# A minibinder for a Pseudomonas peptidoglycan endopeptidase

An arginine on a loop, next to a stretch of hydrophobic side chains, distinguished this site. The target was a Pseudomonas protein of the peptidoglycan DD-metalloendopeptidase family, possibly a single domain of it. All structures and binding effects described here were computed, and none was measured.

Target sequence: IVQVNDSFSRLTGYSPADVLDQPPREPAPGPLVSSTGAVYGGAFGSARGKLPWPVNGRVVARFGSQRGDDPRAKWDGVLISASAGSTVRAVHGGRVVFADWLRGAGLLVILDHGGGYLSLYGHNQSLLKDAGDTVKAGDPIATVGTSGGQSSPAVYFAIRHQGRPADPTTWCRAQG

Starting minibinder, 65 residues: RIKKEDILREISKYMDKFKDSEYSEPVNEVFYAFLEFGDDDEESIEEILEQALRYLEKWLELDNQ

This is the structural model for those sequences.
Amino acid sequence: IVQVNDSFSRLTGYSPADVLDQPPREPAPGPLVSSTGAVYGGAFGSARGKLPWPVNGRVVARFGSQRGDDPRAKWDGVLISASAGSTVRAVHGGRVVFADWLRGAGLLVILDHGGGYLSLYGHNQSLLKDAGDTVKAGDPIATVGTSGGQSSPAVYFAIRHQGRPADPTTWCRAQG
Amino acid sequence: RIKKEDILREISKYMDKFKDSEYSEPVNEVFYAFLEFGDDDEESIEEILEQALRYLEKWLELDNQ
Repeated sequence: IVQVNDSFSRLTGYSPADVLDQPPREPAPGPLVSSTGAVYGGAFGSARGKLPWPVNGRVVARFGSQRGDDPRAKWDGVLISASAGSTVRAVHGGRVVFADWLRGAGLLVILDHGGGYLSLYGHNQSLLKDAGDTVKAGDPIATVGTSGGQSSPAVYFAIRHQGRPADPTTWCRAQG
Repeated sequence: RIKKEDILREISKYMDKFKDSEYSEPVNEVFYAFLEFGDDDEESIEEILEQALRYLEKWLELDNQ
């Protein structure tokens, strides 16, 4: 059922929830006692509201706000302003499934945390991990940059659950 | 010049190889994320899909260890 969207032809940006005749999914019902928790330092879903931010900085683009001039383009993550070269850290244990250049994202790291959760870290100046690597929360994975067309130093940070963007401010601990 | 449809055909062949893999779910989610970075022009989508195709081969290597 959820594999309806494993087609690579999804170029229109439609929502998987619109295809599945189901109520919106909450992040909580996953395998909270999953055996993968020991591998990744605990189930990702159980860390909601408690995750560290990946960098010390200021959120300058909020999840869901308009991105650029197109009113249909919304931020599906956040943009965090920080000094170039600042260390970007994994917010949770997991494994690196992508660590390379991607147009639009620049130098990008994607972590798989299990349970259908991914985190993304873009616009980096350098990458400190390779695909296949395992990481723990707090491990350095990249440094802040401007790659992929970013005008000032920042990291793009996003969380996905089962293909749906999630607001990082509801996942990360409050830091003033 | 590589056409978008040729790239998508090659991606589809690789994705079929992942259907029974423990990597199938994260690879699908990563592909979905890749496409969200594309602009509305065909060239930007083709560049993203070419990178995705290169990474499919890498993911197969990781899956086979």

The arginine, target R103, initially formed salt bridges with binder D39 and E47. The binder's helix 2 lay against target F98, L102, I110 and L120, while helix 3 followed the strand from V97 to L102. Each candidate added two binder mutations to the reference, the best design at that point, and was compared with it.

## Helix 2 and the surrounding loops

Candidate 1 was E29W/G38A. Binder E29 had packed against target L118 and Q162 and hydrogen-bonded to the G163 backbone, while G38 had no stable contact. Predicted affinity improved, and this became the reference. In a shifted pose, W29 lay against target G116, L118, Q162 and G163, and A38 stayed free. The broad ring may have covered this patch better, although a contribution from alanine, perhaps through a stiffer loop, could not be excluded.

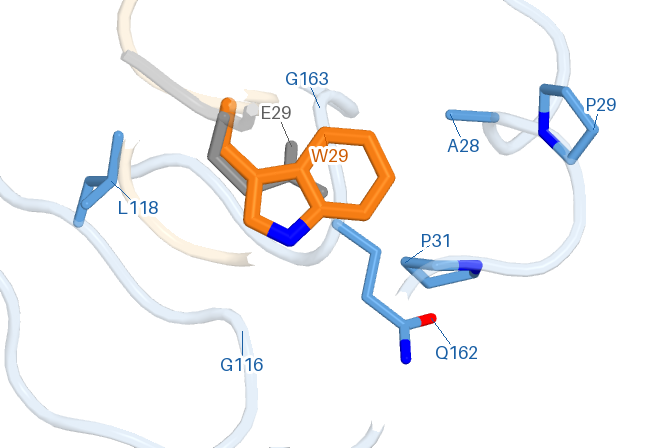
E29W near target G116, L118, Q162 and G163, with the old binder laid onto the new pose, the old side chain gray, the new one orange and target residues blue. The close-ups each come from a single predicted structure, whose polar contacts are dashed; a bond that most other predictions lack is treated as absent in the text.

Candidate 2, S12R/D41E, changed a serine with no lasting target contact and an aspartate that grazed target L11. In the model, it appeared to have little effect on binding, and the reference stood. Neither new side chain engaged the target, which probably explained the tolerance, even though the pose moved and binder L49 left target F8.

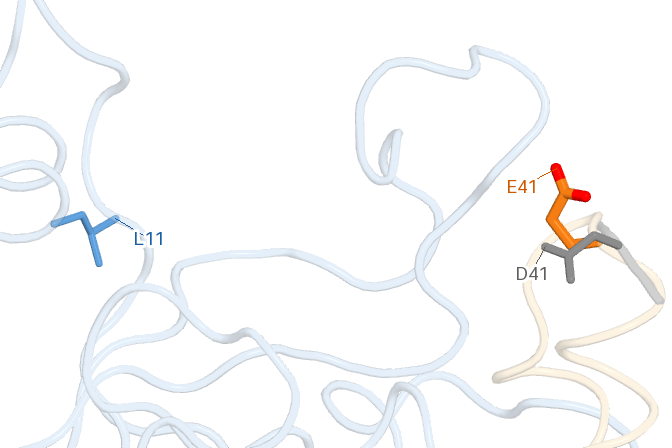
D41E beside target L11.

Candidate 3 was F18D/Y32R. Binder F18 had made no steady target contact, and Y32 had rested on target G163. Predicted target engagement fell far below the reference. D18 remained free and R32 only brushed G163, while the binder moved and lost contacts with target R95, D112 and I110. Losing the tyrosine ring may have mattered, or replacing F18 with a charge may have unsettled the binder's fold.

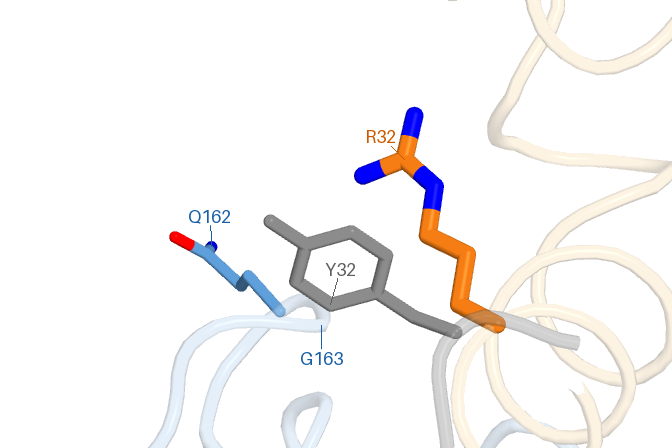
Y32R near target Q162 and G163, with the old binder superimposed on the new pose.

In candidate 4, N28L/V30I, the asparagine had lacked a stable contact and the valine had packed against target I110. The pair made predicted binding much weaker. L28 found no partner, and I30 met target V97 instead of I110, with contacts to R95, D112 and F8 lost elsewhere. Position 30 may have had little room for a larger side chain, but its effect was not isolated.

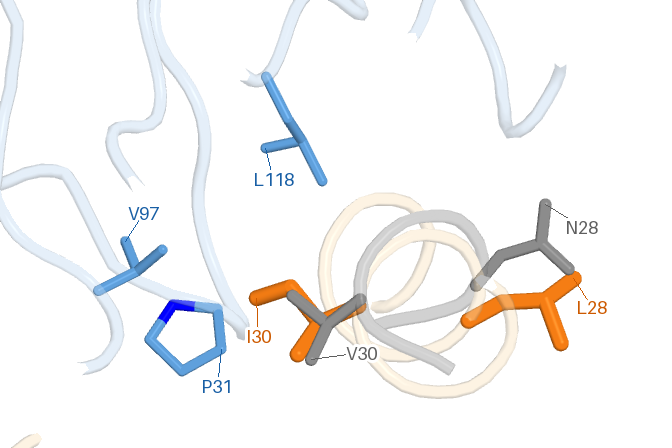
N28L/V30I with target P31, V97 and L118, the old binder overlaid on the new pose.

Candidate 5, W29V/Y32Q, replaced the tryptophan spanning target G116, L118, Q162 and G163 and the tyrosine on G163. Predicted affinity was compromised. V29 reached only target L118 and R160, Q32 packed against G163 and hydrogen-bonded to its backbone, and binder F37 slipped off target L120. The new bond apparently did not make up for the lost aromatic surface, consistent with candidate 1.

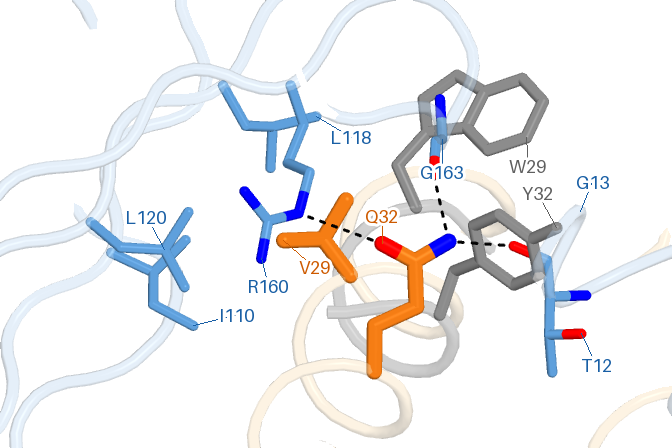
W29V/Y32Q among target L118, L120, R160 and G163.

## Charged positions along the rim

Candidate 6 was E36D/I48K. Binder E36 had sat near the like-charged target D76, and I48 had lightly touched L102 and R103. The mutations appeared to impair modelled binding severely. D36 remained near D76 but formed a salt bridge with target R160, while K48 packed against L102 and hydrogen-bonded to the R103 backbone. These gains did not explain the result, though a lysine between a leucine and an arginine may have been costly to accommodate.

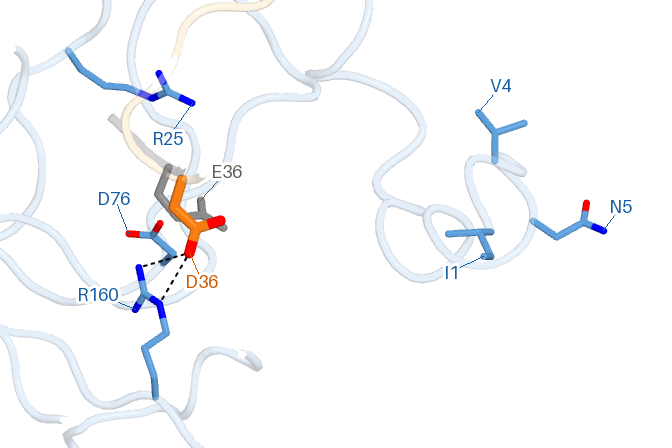
E36D with target R25, D76 and R160.

Candidate 7, K19T/E42K, altered a loop lysine with no steady contact and a glutamate that lay against target L11. Predicted engagement improved greatly, making this the reference. Neither new residue held a target contact, but the pose shifted and binder Q51 and Y55 gained hydrogen bonds to target D100, while contacts with R95 and F8 disappeared. The benefit was probably indirect and could not be assigned to either mutation.

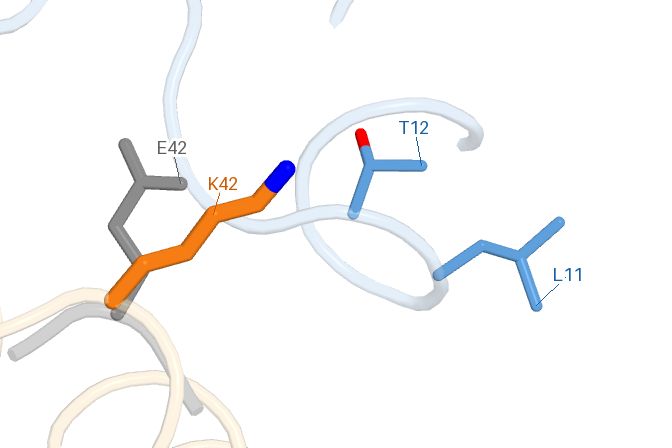
E42K near target L11 and T12.

## The hydrophobic pocket and adjoining strand

Candidate 8 was F37L/K58T. Binder F37 had occupied a pocket of target L102, G104, A105, L120 and Y156, and K58 had skimmed A131. The pair made binding far weaker in the prediction. L37 retained only L102 and Y156, T58 had no stable contact, and binder E36 lost its bonds to target R67 and Y156. Leucine was probably too small to fill the pocket.

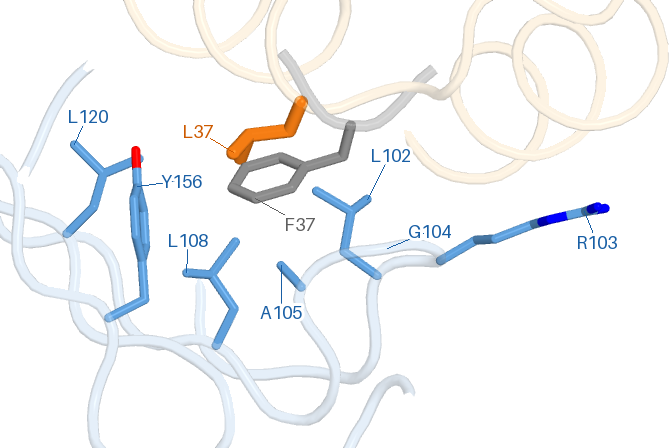
F37L among target L102, G104, A105, L120 and Y156.

Candidate 9 was Y55A/Q65E. Binder Y55 had packed against target F98 and D100 and hydrogen-bonded to D100 and the A99 backbone, whereas terminal Q65 was free. Predicted affinity dropped sharply. A55 kept only F98, E65 made no steady contact, and binder Q51 also lost its bond to D100. Tyrosine likely suited this strand because it offered both a ring for packing and a hydroxyl for hydrogen bonding.

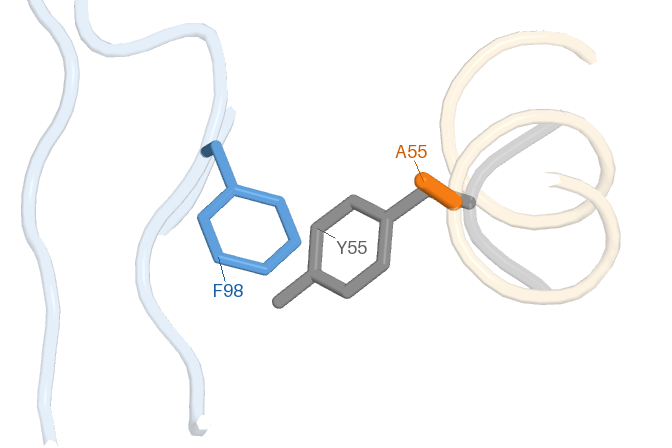
Y55A beside target F98, with the old binder laid onto the new pose.

Candidate 10, P26V/K58T, changed a proline resting on target D112 and the lysine skimming A131. It appeared to improve modelled binding and became the reference. V26 kept D112 and added target V97, while T58 still barely reached A131. As the pose shifted, binder N28 met target F8, W29 met L11, and Y32 hydrogen-bonded to the F8 backbone. Valine's extra hydrophobic contact was the likelier cause, although it was not tested alone.

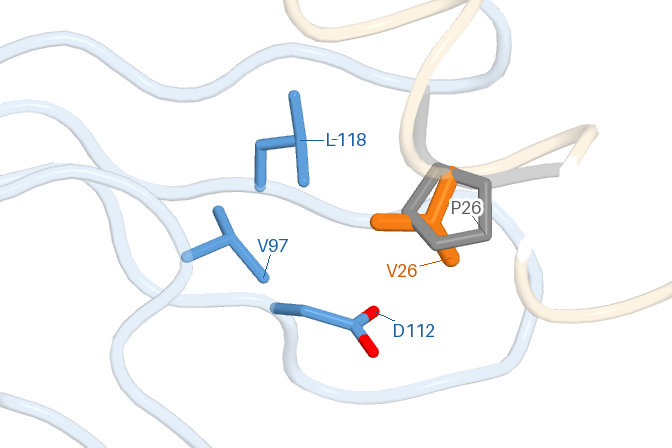
P26V with target V97, D112 and L118, the old binder superimposed on the new pose.

## The arginine loop and its neighboring surfaces

In candidate 11, Y14L/S44G, the tyrosine had no stable target contact and the serine packed against target R103. Predicted engagement was greatly reduced. L14 stayed free, G44 scarcely touched R103, and the contacts just gained with target F8 and L11 vanished. Glycine may have loosened helix 3, or the loss of Y14 may have disturbed packing within the binder.

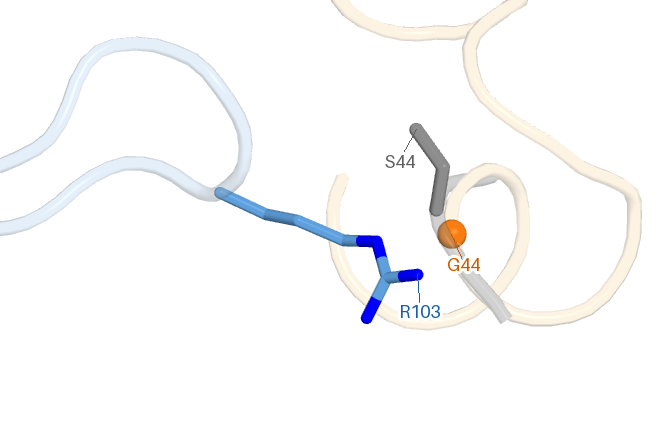
S44G beside target R103, with the old binder overlaid on the new pose.

Candidate 12, A33I/F37L, replaced an alanine grazing target L120 and the phenylalanine in the pocket. It made predicted binding much weaker. I33 packed against target L120 and R160, but L37 held only L102. Binder W29 lost target L11 and L118, and F34 lost I110. Added bulk a turn away apparently could not substitute for the ring.

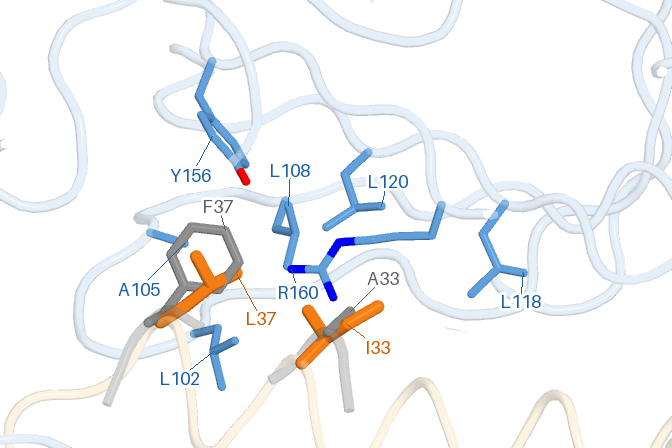
A33I/F37L with target L102, L120, Y156 and R160.

Candidate 13, F37L/Q65E, changed the same pocket residue and the free terminal glutamine. Predicted affinity was heavily compromised. L37 touched only target L102 and Y156, E65 brushed R95, and contacts with F8 and T12 were lost. F37L had now accompanied a large decline with three different partners, strongly suggesting that the pocket preferred phenylalanine.

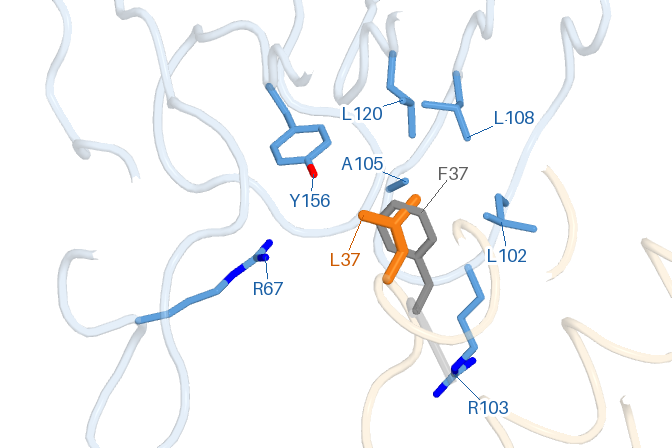
F37L with target L102, A105, L120 and Y156.

Candidate 14 was N28L/E43R. Binder N28 had packed against target F8, and E43 had lain against R103 and formed a salt bridge with it. The mutations appeared to impair modelled binding severely. No reliable pose emerged, so new contacts could not be read. Placing an arginine opposite R103 plausibly caused repulsion, but N28L had also featured in candidate 4's decline and remained suspect.

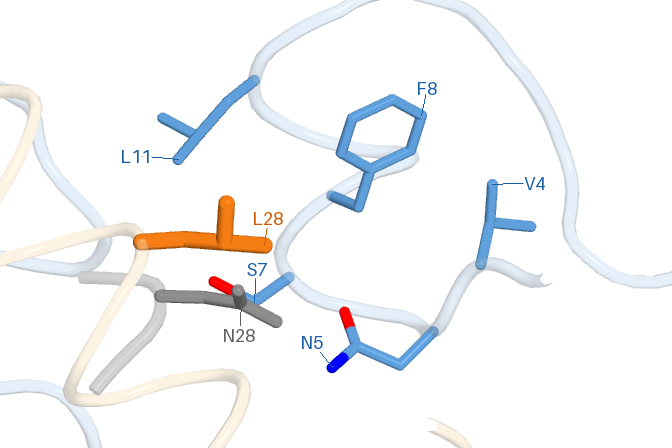
N28L near target F8 and L11, in an uncertain pose.

Candidate 15, S44G/Y55A, changed the serine on target R103 and the tyrosine that contacted F98, D100 and the A99 backbone. Predicted engagement was far below the reference. G44 hardly reached R103, A55 kept only F98, and the binder shifted and lost contacts with F8 and L11. Both mutations had appeared in earlier declines, so either could have weakened the hold of helix 3.

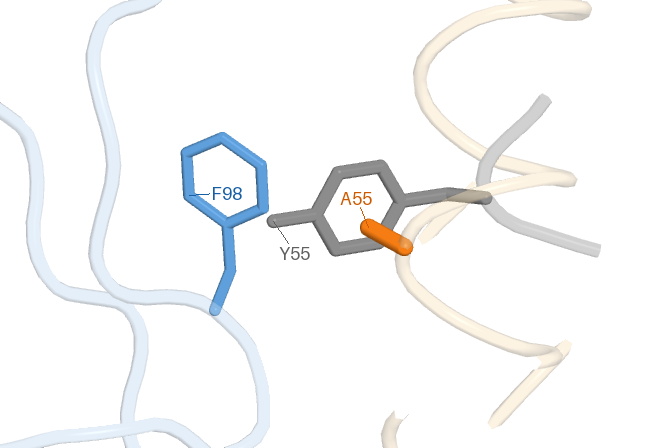
Y55A near target F98, with the old binder laid onto the new pose.

## The interface as a whole

Candidate 10 was the best design overall, carrying E29W/G38A, K19T/E42K and P26V/K58T. Its interface was modelled with confidence, and its predicted binding was far better than that of the starting design.

Final sequence: RIKKEDILREISKYMDKFTDSEYSEVVNWVFYAFLEFADDDKESIEEILEQALRYLETWLELDNQ

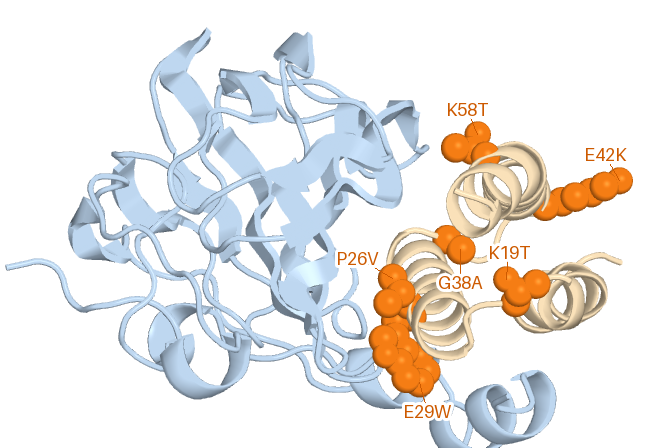
The final complex, with the target pale blue, the binder pale orange and side chains that differ from the start as orange spheres.

The predictions favored aromatic side chains at the main binder contacts: F37 in the pocket between target L102, L120 and Y156, Y55 along F98 to D100, and W29 over L118 and Q162. Binder Y32 against target F8, L11 and T12 supported these, as did compact hydrophobic residues at 26 and 30. Binder F34 and W59 also packed against the strand, but were never varied. Around target R103, the best model placed acidic E43 and E47, with S44 between them and I48 on L102.

The predictions argued against shrinking the aromatics, especially at binder positions 37 and 55. With less certainty, since mutations came in pairs, they also disfavored leucine at 28, isoleucine at 30, glycine at 44 and positive charges facing target R103. Extra polar bonds did not ensure better predicted binding, and positions without target contacts were not always safe to change.